Client: The target is a MerR family transcriptional regulator from Streptosporangiaceae.

Target sequence: MAAEPLTASQVANRLRVPVSRVYVWAHRYQARKARRGRTVYYDWHDLKTIERCIRLGQPVPETPQERDQLRAHAAA

Starting nanobody, numbered sequentially: EVQLVESGGGLVQAGGSLRLFCAASGFDVEISFMAWLRQAPGKRREWVALIFDDGEKHYADSVKDRFTISRDNAKNTVSLQMNSLKPEDTAIYFCARPDPYGNDLWGQGTQVTVSS

The two are predicted to dock like this:
Amino acid sequence: MAAEPLTASQVANRLRVPVSRVYVWAHRYQARKARRGRTVYYDWHDLKTIERCIRLGQPVPETPQERDQLRAHAAA
Amino acid sequence: EVQLVESGGGLVQAGGSLRLFCAASGFDVEISFMAWLRQAPGKRREWVALIFDDGEKHYADSVKDRFTISRDNAKNTVSLQMNSLKPEDTAIYFCARPDPYGNDLWGQGTQVTVSS
């Protein structure tokens, strides 16, 4: 389950991007998500990693698991 | 040449319906993410509806259950059916192709005015 679950709108507010872009990223890169009732929540750290790769012109790993590994290596 | 052209805007009374169309040229809507956004006077542009290449759709809460985005791949168009219109829906409506890197393609927009 996501470490910090946020709606697409909450992610968009934090990153100062249009919410439509968050949906595009989540769909294109299979962002980690969970449904709770009628609401979809995304893993903040996963979407933040996607945004960071895009902003820095780096390849976005295709899966949440690959993005987890990217974050783990950067922290080491 | 890559282009989006919106049409179908106009004046409509509250409670009425209107259908907007977006004609795409230079690329296929079938394999694209397509969106409608709107901008009311004095407000920021806000997203309204999205349709993905696999047909998945998303709507802003303010229009959910009233608006329907759809796609006609044979005509290479995207449409927005707007029902139960309210004065708050008054805006310029834009068709767009969002891009993960922010290089979005936009149309010129079509005016929708909802009178009370």

Consultant: All structures and binding effects here are computed, and would need experiments to confirm them.

Client: Categorise P100W/Y101L: affinity-enhancing, affinity-reducing or affinity-neutral.

Consultant: Predicted to be affinity-reducing. In the binder's CDR3, P100 packs on target V24 and makes a backbone hydrogen bond to target W25, while Y101 rests on target I54. The variant has no reliable pose. Tryptophan may be too bulky here, but the two effects can't be separated.

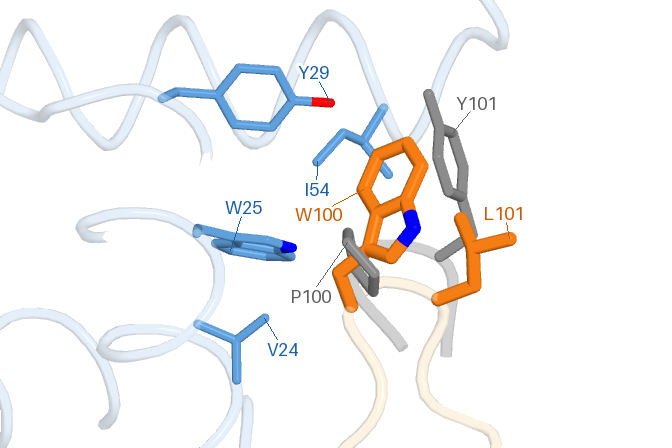
P100W/Y101L near target V24, W25, Y29 and I54, with old side chains gray, new ones orange and target residues blue. These views use one predicted model apiece and draw its polar contacts as dashes; the text counts only contacts that most of the models share.

Client: Is binding preserved, improved or reduced following P100F?

Consultant: Reduced, by the prediction. This substitution alone leaves the binding mode uncertain. A large, flat ring in place of the compact proline may crowd target V24 and W25 and disturb the backbone hydrogen bond.

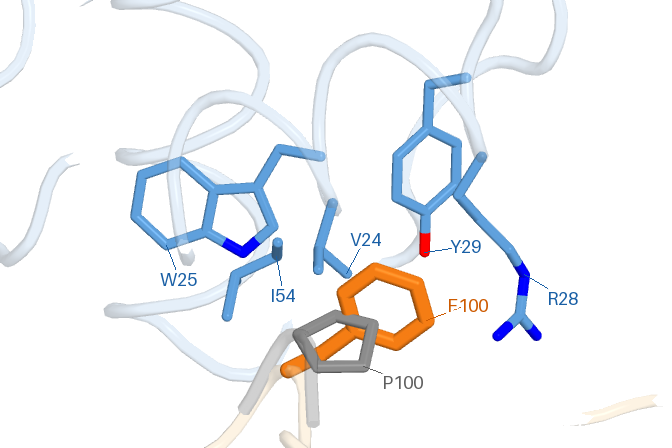
P100F beside target V24, W25, R28 and Y29.

Client: Does H58I/G102S reduce affinity for the target?

Consultant: Yes, computed affinity seems to decrease. Binder H58, in CDR2, lies against target Y23, and G102, in CDR3, only grazes target R21. No dependable complex emerges. Isoleucine may be a poorer partner for the tyrosine ring, or the loop may need glycine's flexibility.

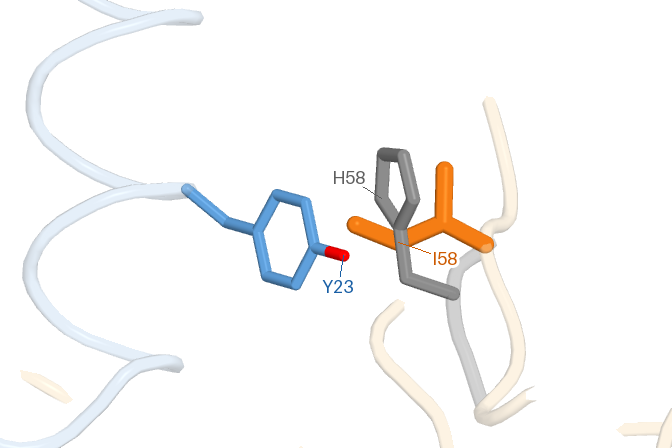
H58I beside target Y23.

Client: Does F52K/G102Y strengthen the binder's hold?

Consultant: No, predicted binding gets weaker. F52 in CDR2 packs against target Y23, V24 and H27, and the variant can't be placed with confidence. Lysine would bring a charge to a largely nonpolar contact, though replacing the binder's tiny G102 with tyrosine could also be responsible.

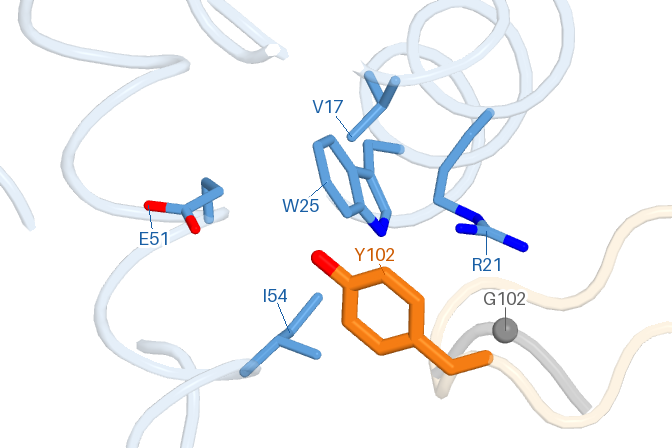
G102Y near target R21, W25 and I54.

Client: Say whether D54L/D99Q raises binding.

Consultant: It doesn't; it lowers it in the prediction. Binder D54, in CDR2, only brushes target H27, and D99, in CDR3, does the same with target R21. Such faint contacts don't explain why the pose becomes uncertain, although losing two negative charges might matter against an arginine-rich target.

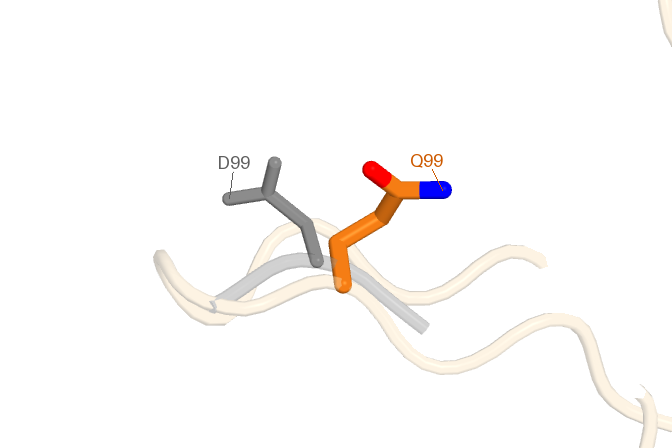
D99Q, with no target residue close enough to be drawn.

Client: In short, what is the expected effect of F33L/D54R/P100I/Y101S?

Consultant: It is expected to diminish binding. F33, in CDR1, packs on target V24, H27 and R28. The variant shrinks both it and Y101, alters the binder's contact with W25, and puts a positive charge near target H27. It yields no trustworthy pose, and no single substitution can be blamed.

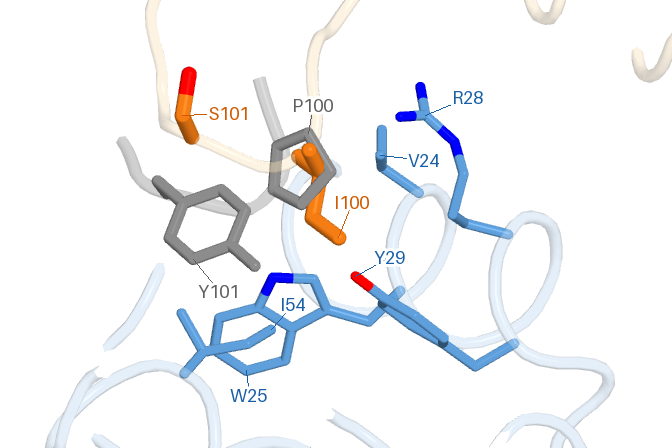
P100I/Y101S near target V24, W25, R28, Y29 and I54.

Client: How would you categorise F33L/F52W/Y101G/G102N?

Consultant: As affinity-reducing in the model, with no convincing placement on the target. Binder F33 and F52 both lean on target V24 and H27, so shrinking one and enlarging the other may spoil a shared fit. Glycine at 101 also removes the side chain that reaches target I54.

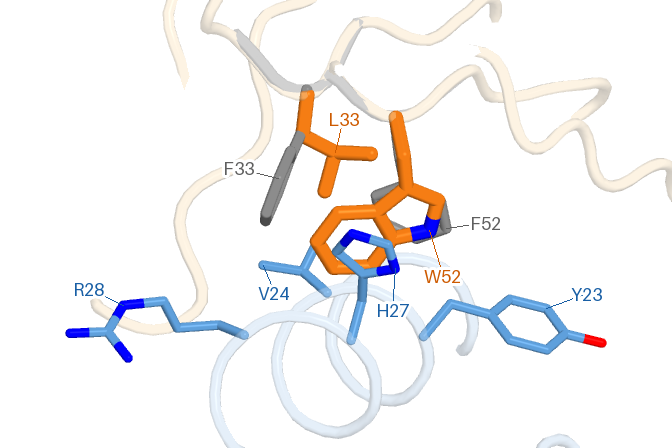
F52W and F33L, laid onto the earlier design's pose, with target Y23, V24, H27 and R28.

Client: Is binding preserved, improved or reduced following P100V?

Consultant: Improved, according to the prediction. Valine keeps the backbone hydrogen bond to target W25 and trades proline's contact with V24 for packing on W25, R28 and Y29. A small, branched hydrophobic side chain seems to fit among these helical residues where phenylalanine does not. This variant becomes the working design.

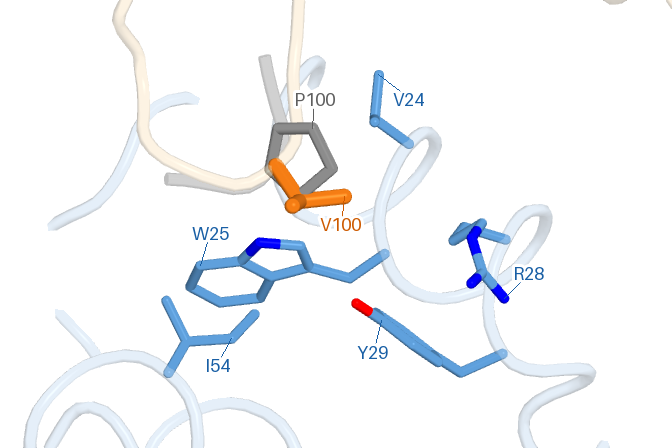
P100V among target V24, W25, R28 and Y29.

Client: Does F52Y/G102L reduce affinity?

Consultant: Yes, predicted affinity falls sharply against the working design, and the pose is no longer reliable. Tyrosine adds a hydroxyl where binder F52 meets target Y23, V24 and H27, and leucine adds bulk where G102 skims target R21. Either might be hard to accommodate.

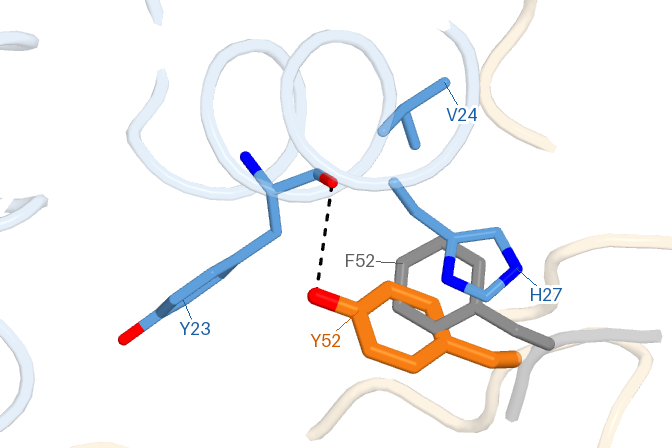
F52Y beside target Y23, V24 and H27.

Client: Does F52L/D54N/K57T/P98L strengthen the hold?

Consultant: Yes, it greatly strengthens modelled binding. In CDR2, L52 keeps target V24 and H27 but lets go of Y23, N54 packs on H27 where aspartate hardly reached it, and position 57 makes no lasting contact either way. In CDR3, L98 packs on target V24 as proline did. Binder F33 loses its contact with target R28.

The leucines may fit more snugly around V24, with neutral asparagine settling more easily against H27, but the credit belongs to the set. All four join the working design.

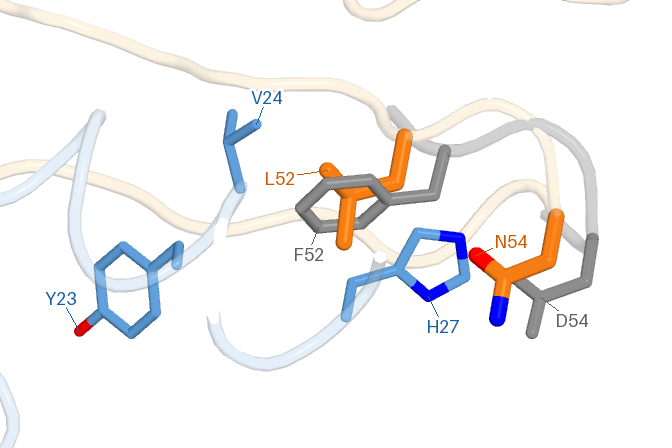
F52L/D54N beside target Y23, V24 and H27.

Client: Say whether D99Y/G102Y raises binding.

Consultant: It doesn't; it is predicted to lower it. Yet these CDR3 positions, which make only glancing contacts in the working design, gain new ones. Y99 forms a backbone hydrogen bond to target R21, Y102 packs on target W25 and I54, and binder D104 forms a salt bridge with R21. The contacts don't account for the decline; the loop may pay a price to house two large rings.

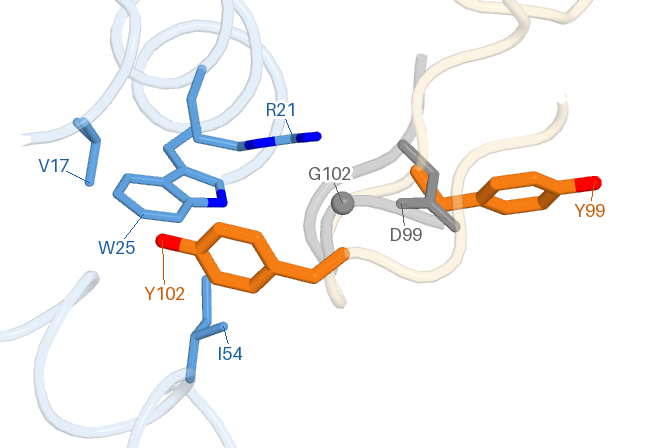
G102Y/D99Y near target R21, W25 and I54.

Client: Briefly, what should I expect from L98P/D99F?

Consultant: Expect greatly diminished binding, with no credible pose. Proline returns in place of the binder's leucine on target V24, and phenylalanine replaces an aspartate that just reaches R21 and V24. This fits a useful role for L98, but the loss of D99 could equally be the cause.

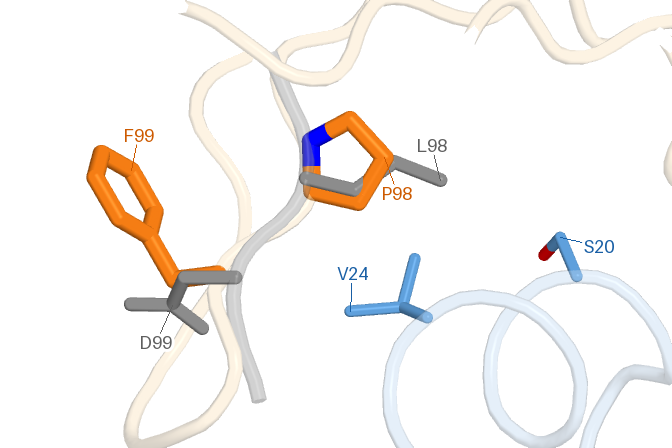
L98P/D99F near target S20 and V24.

Client: Which category does D53L fall into?

Consultant: Predicted to be roughly affinity-neutral. D53 in CDR2 hydrogen-bonds to target H27, whereas leucine packs against it, and binder L52 loses contact with target V24. The histidine ring apparently accepts either a polar or a nonpolar partner here. The working design keeps D53.

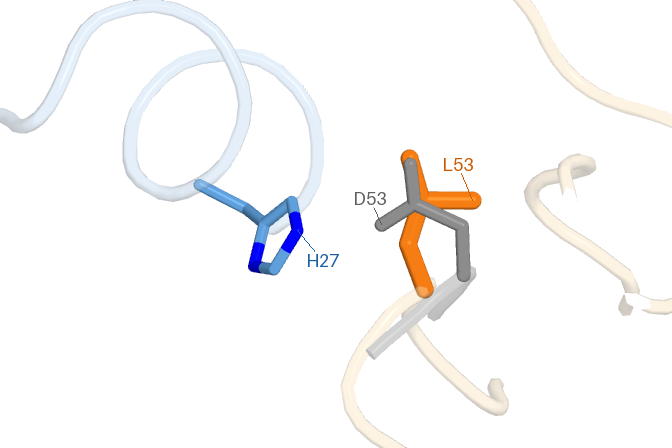
D53L beside target H27.

Client: Is binding preserved, improved or reduced following L52T/D53L/Y101F/G102S?

Consultant: Greatly reduced, in the computed complex. On the CDR2 side, T52 retains only target H27, L53 has no steady contact, L50 loses target V24 and N54 loses H27. On the CDR3 side, F101 packs more firmly on target I54, while target R21 gains a hydrogen bond from S102, a backbone hydrogen bond from D99 and a salt bridge from D104. I infer that these gains can't repay the looser grip on V24 and H27.

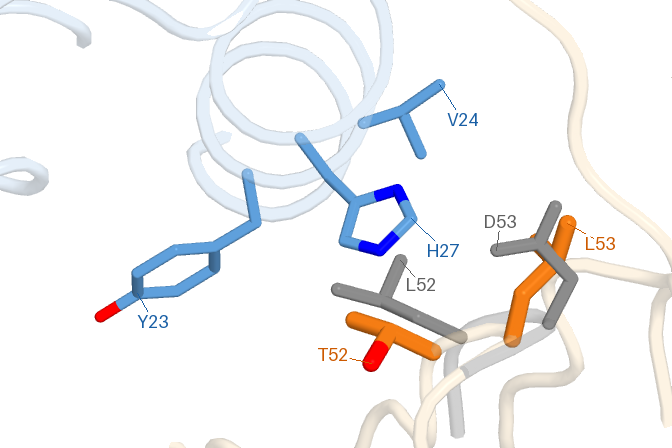
L52T/D53L beside target Y23, V24 and H27.

Client: Does L50A/L98R reduce affinity?

Consultant: Yes, modelled affinity drops steeply, and the binder has no well-defined position. L50 in CDR2 packs on target Y23 and V24, and L98 also covers V24. Alanine probably leaves a gap, while arginine brings a positive charge to a hydrophobic spot near target R21. Their separate costs are unknown.

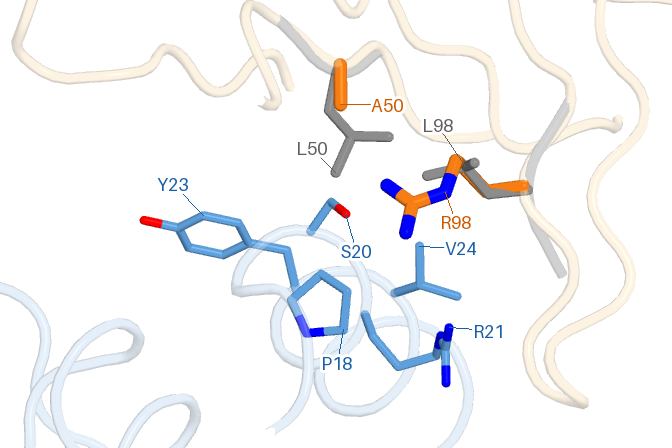
L98R/L50A, laid onto the earlier design's pose, with target S20, R21, Y23 and V24.

Client: Does D28T/F33Y strengthen the hold?

Consultant: Yes, it strengthens predicted binding. Both sit in the binder's CDR1. Position 28 has no steady target contact before or after, and Y33 packs on target V24 and H27 just as phenylalanine did. The contacts leave the gain unexplained, though the ring is preserved and its new hydroxyl seems tolerated. Both enter the working design.

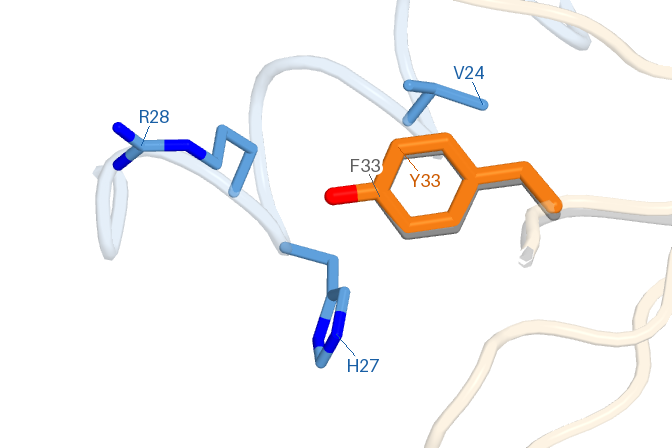
F33Y beside target V24, H27 and R28.

Client: Say whether L52F/N54S raises binding.

Consultant: It doesn't; computed binding goes down. Phenylalanine regains target Y23 while keeping V24 and H27, but binder L50 loses V24, and S54 scarcely reaches H27. The larger ring may displace its neighbour, or serine may be too short. The working design keeps L52 and N54.

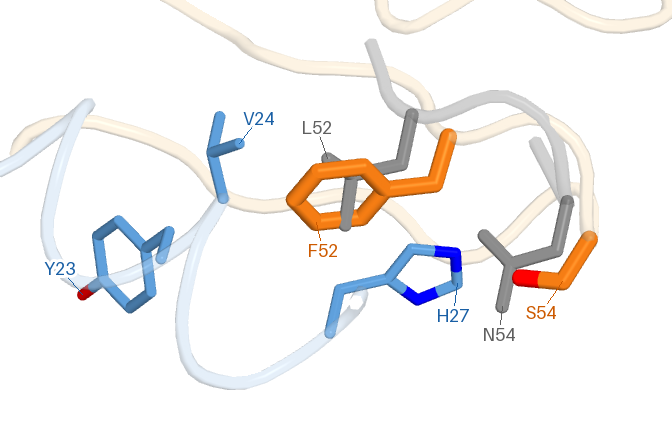
L52F/N54S beside target Y23, V24 and H27.

Client: Which design is best overall?

Consultant: The one carrying D28T/F33Y/F52L/D54N/K57T/P98L/P100V. It is predicted to bind far better than the start, with a confidently modelled interface.

Its sequence: EVQLVESGGGLVQAGGSLRLFCAASGFTVEISYMAWLRQAPGKRREWVALILDNGETHYADSVKDRFTISRDNAKNTVSLQMNSLKPEDTAIYFCARLDVYGNDLWGQGTQVTVSS

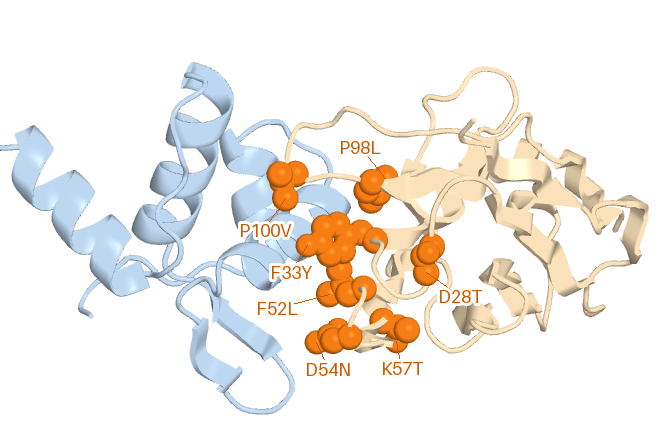
The final complex, with the target pale blue, the binder pale orange and side chains that differ from the start as orange spheres.

Client: What does this target want from a binder?

Consultant: The predictions favor close packing on the helical stretch from target V19 to Y29, especially V24 and H27. On the binder, that means an aromatic ring at 33 and leucines at 50 and 52, with N54 against H27. Position 53 can meet H27 with aspartate or leucine. Framework W47, never varied, covers target V19, S20 and Y23, and H58 also supports Y23.

In CDR3, the clearest preference is valine at 100, which packs on target W25, R28 and Y29 while its backbone hydrogen-bonds to W25. Leucine at 98 belongs to a favorable set, though it is not among the final design's main contacts and its own contribution is unresolved.

The predictions argue against large rings at binder position 100, and against shrinking or charging the leucines around target V24. Every variant replacing binder D99 or G102 also fares worse, although always with other substitutions present. Extra contacts with target R21 and I54 bring no predicted gain in the variants that make them, so the fit around V24, W25 and H27 comes first.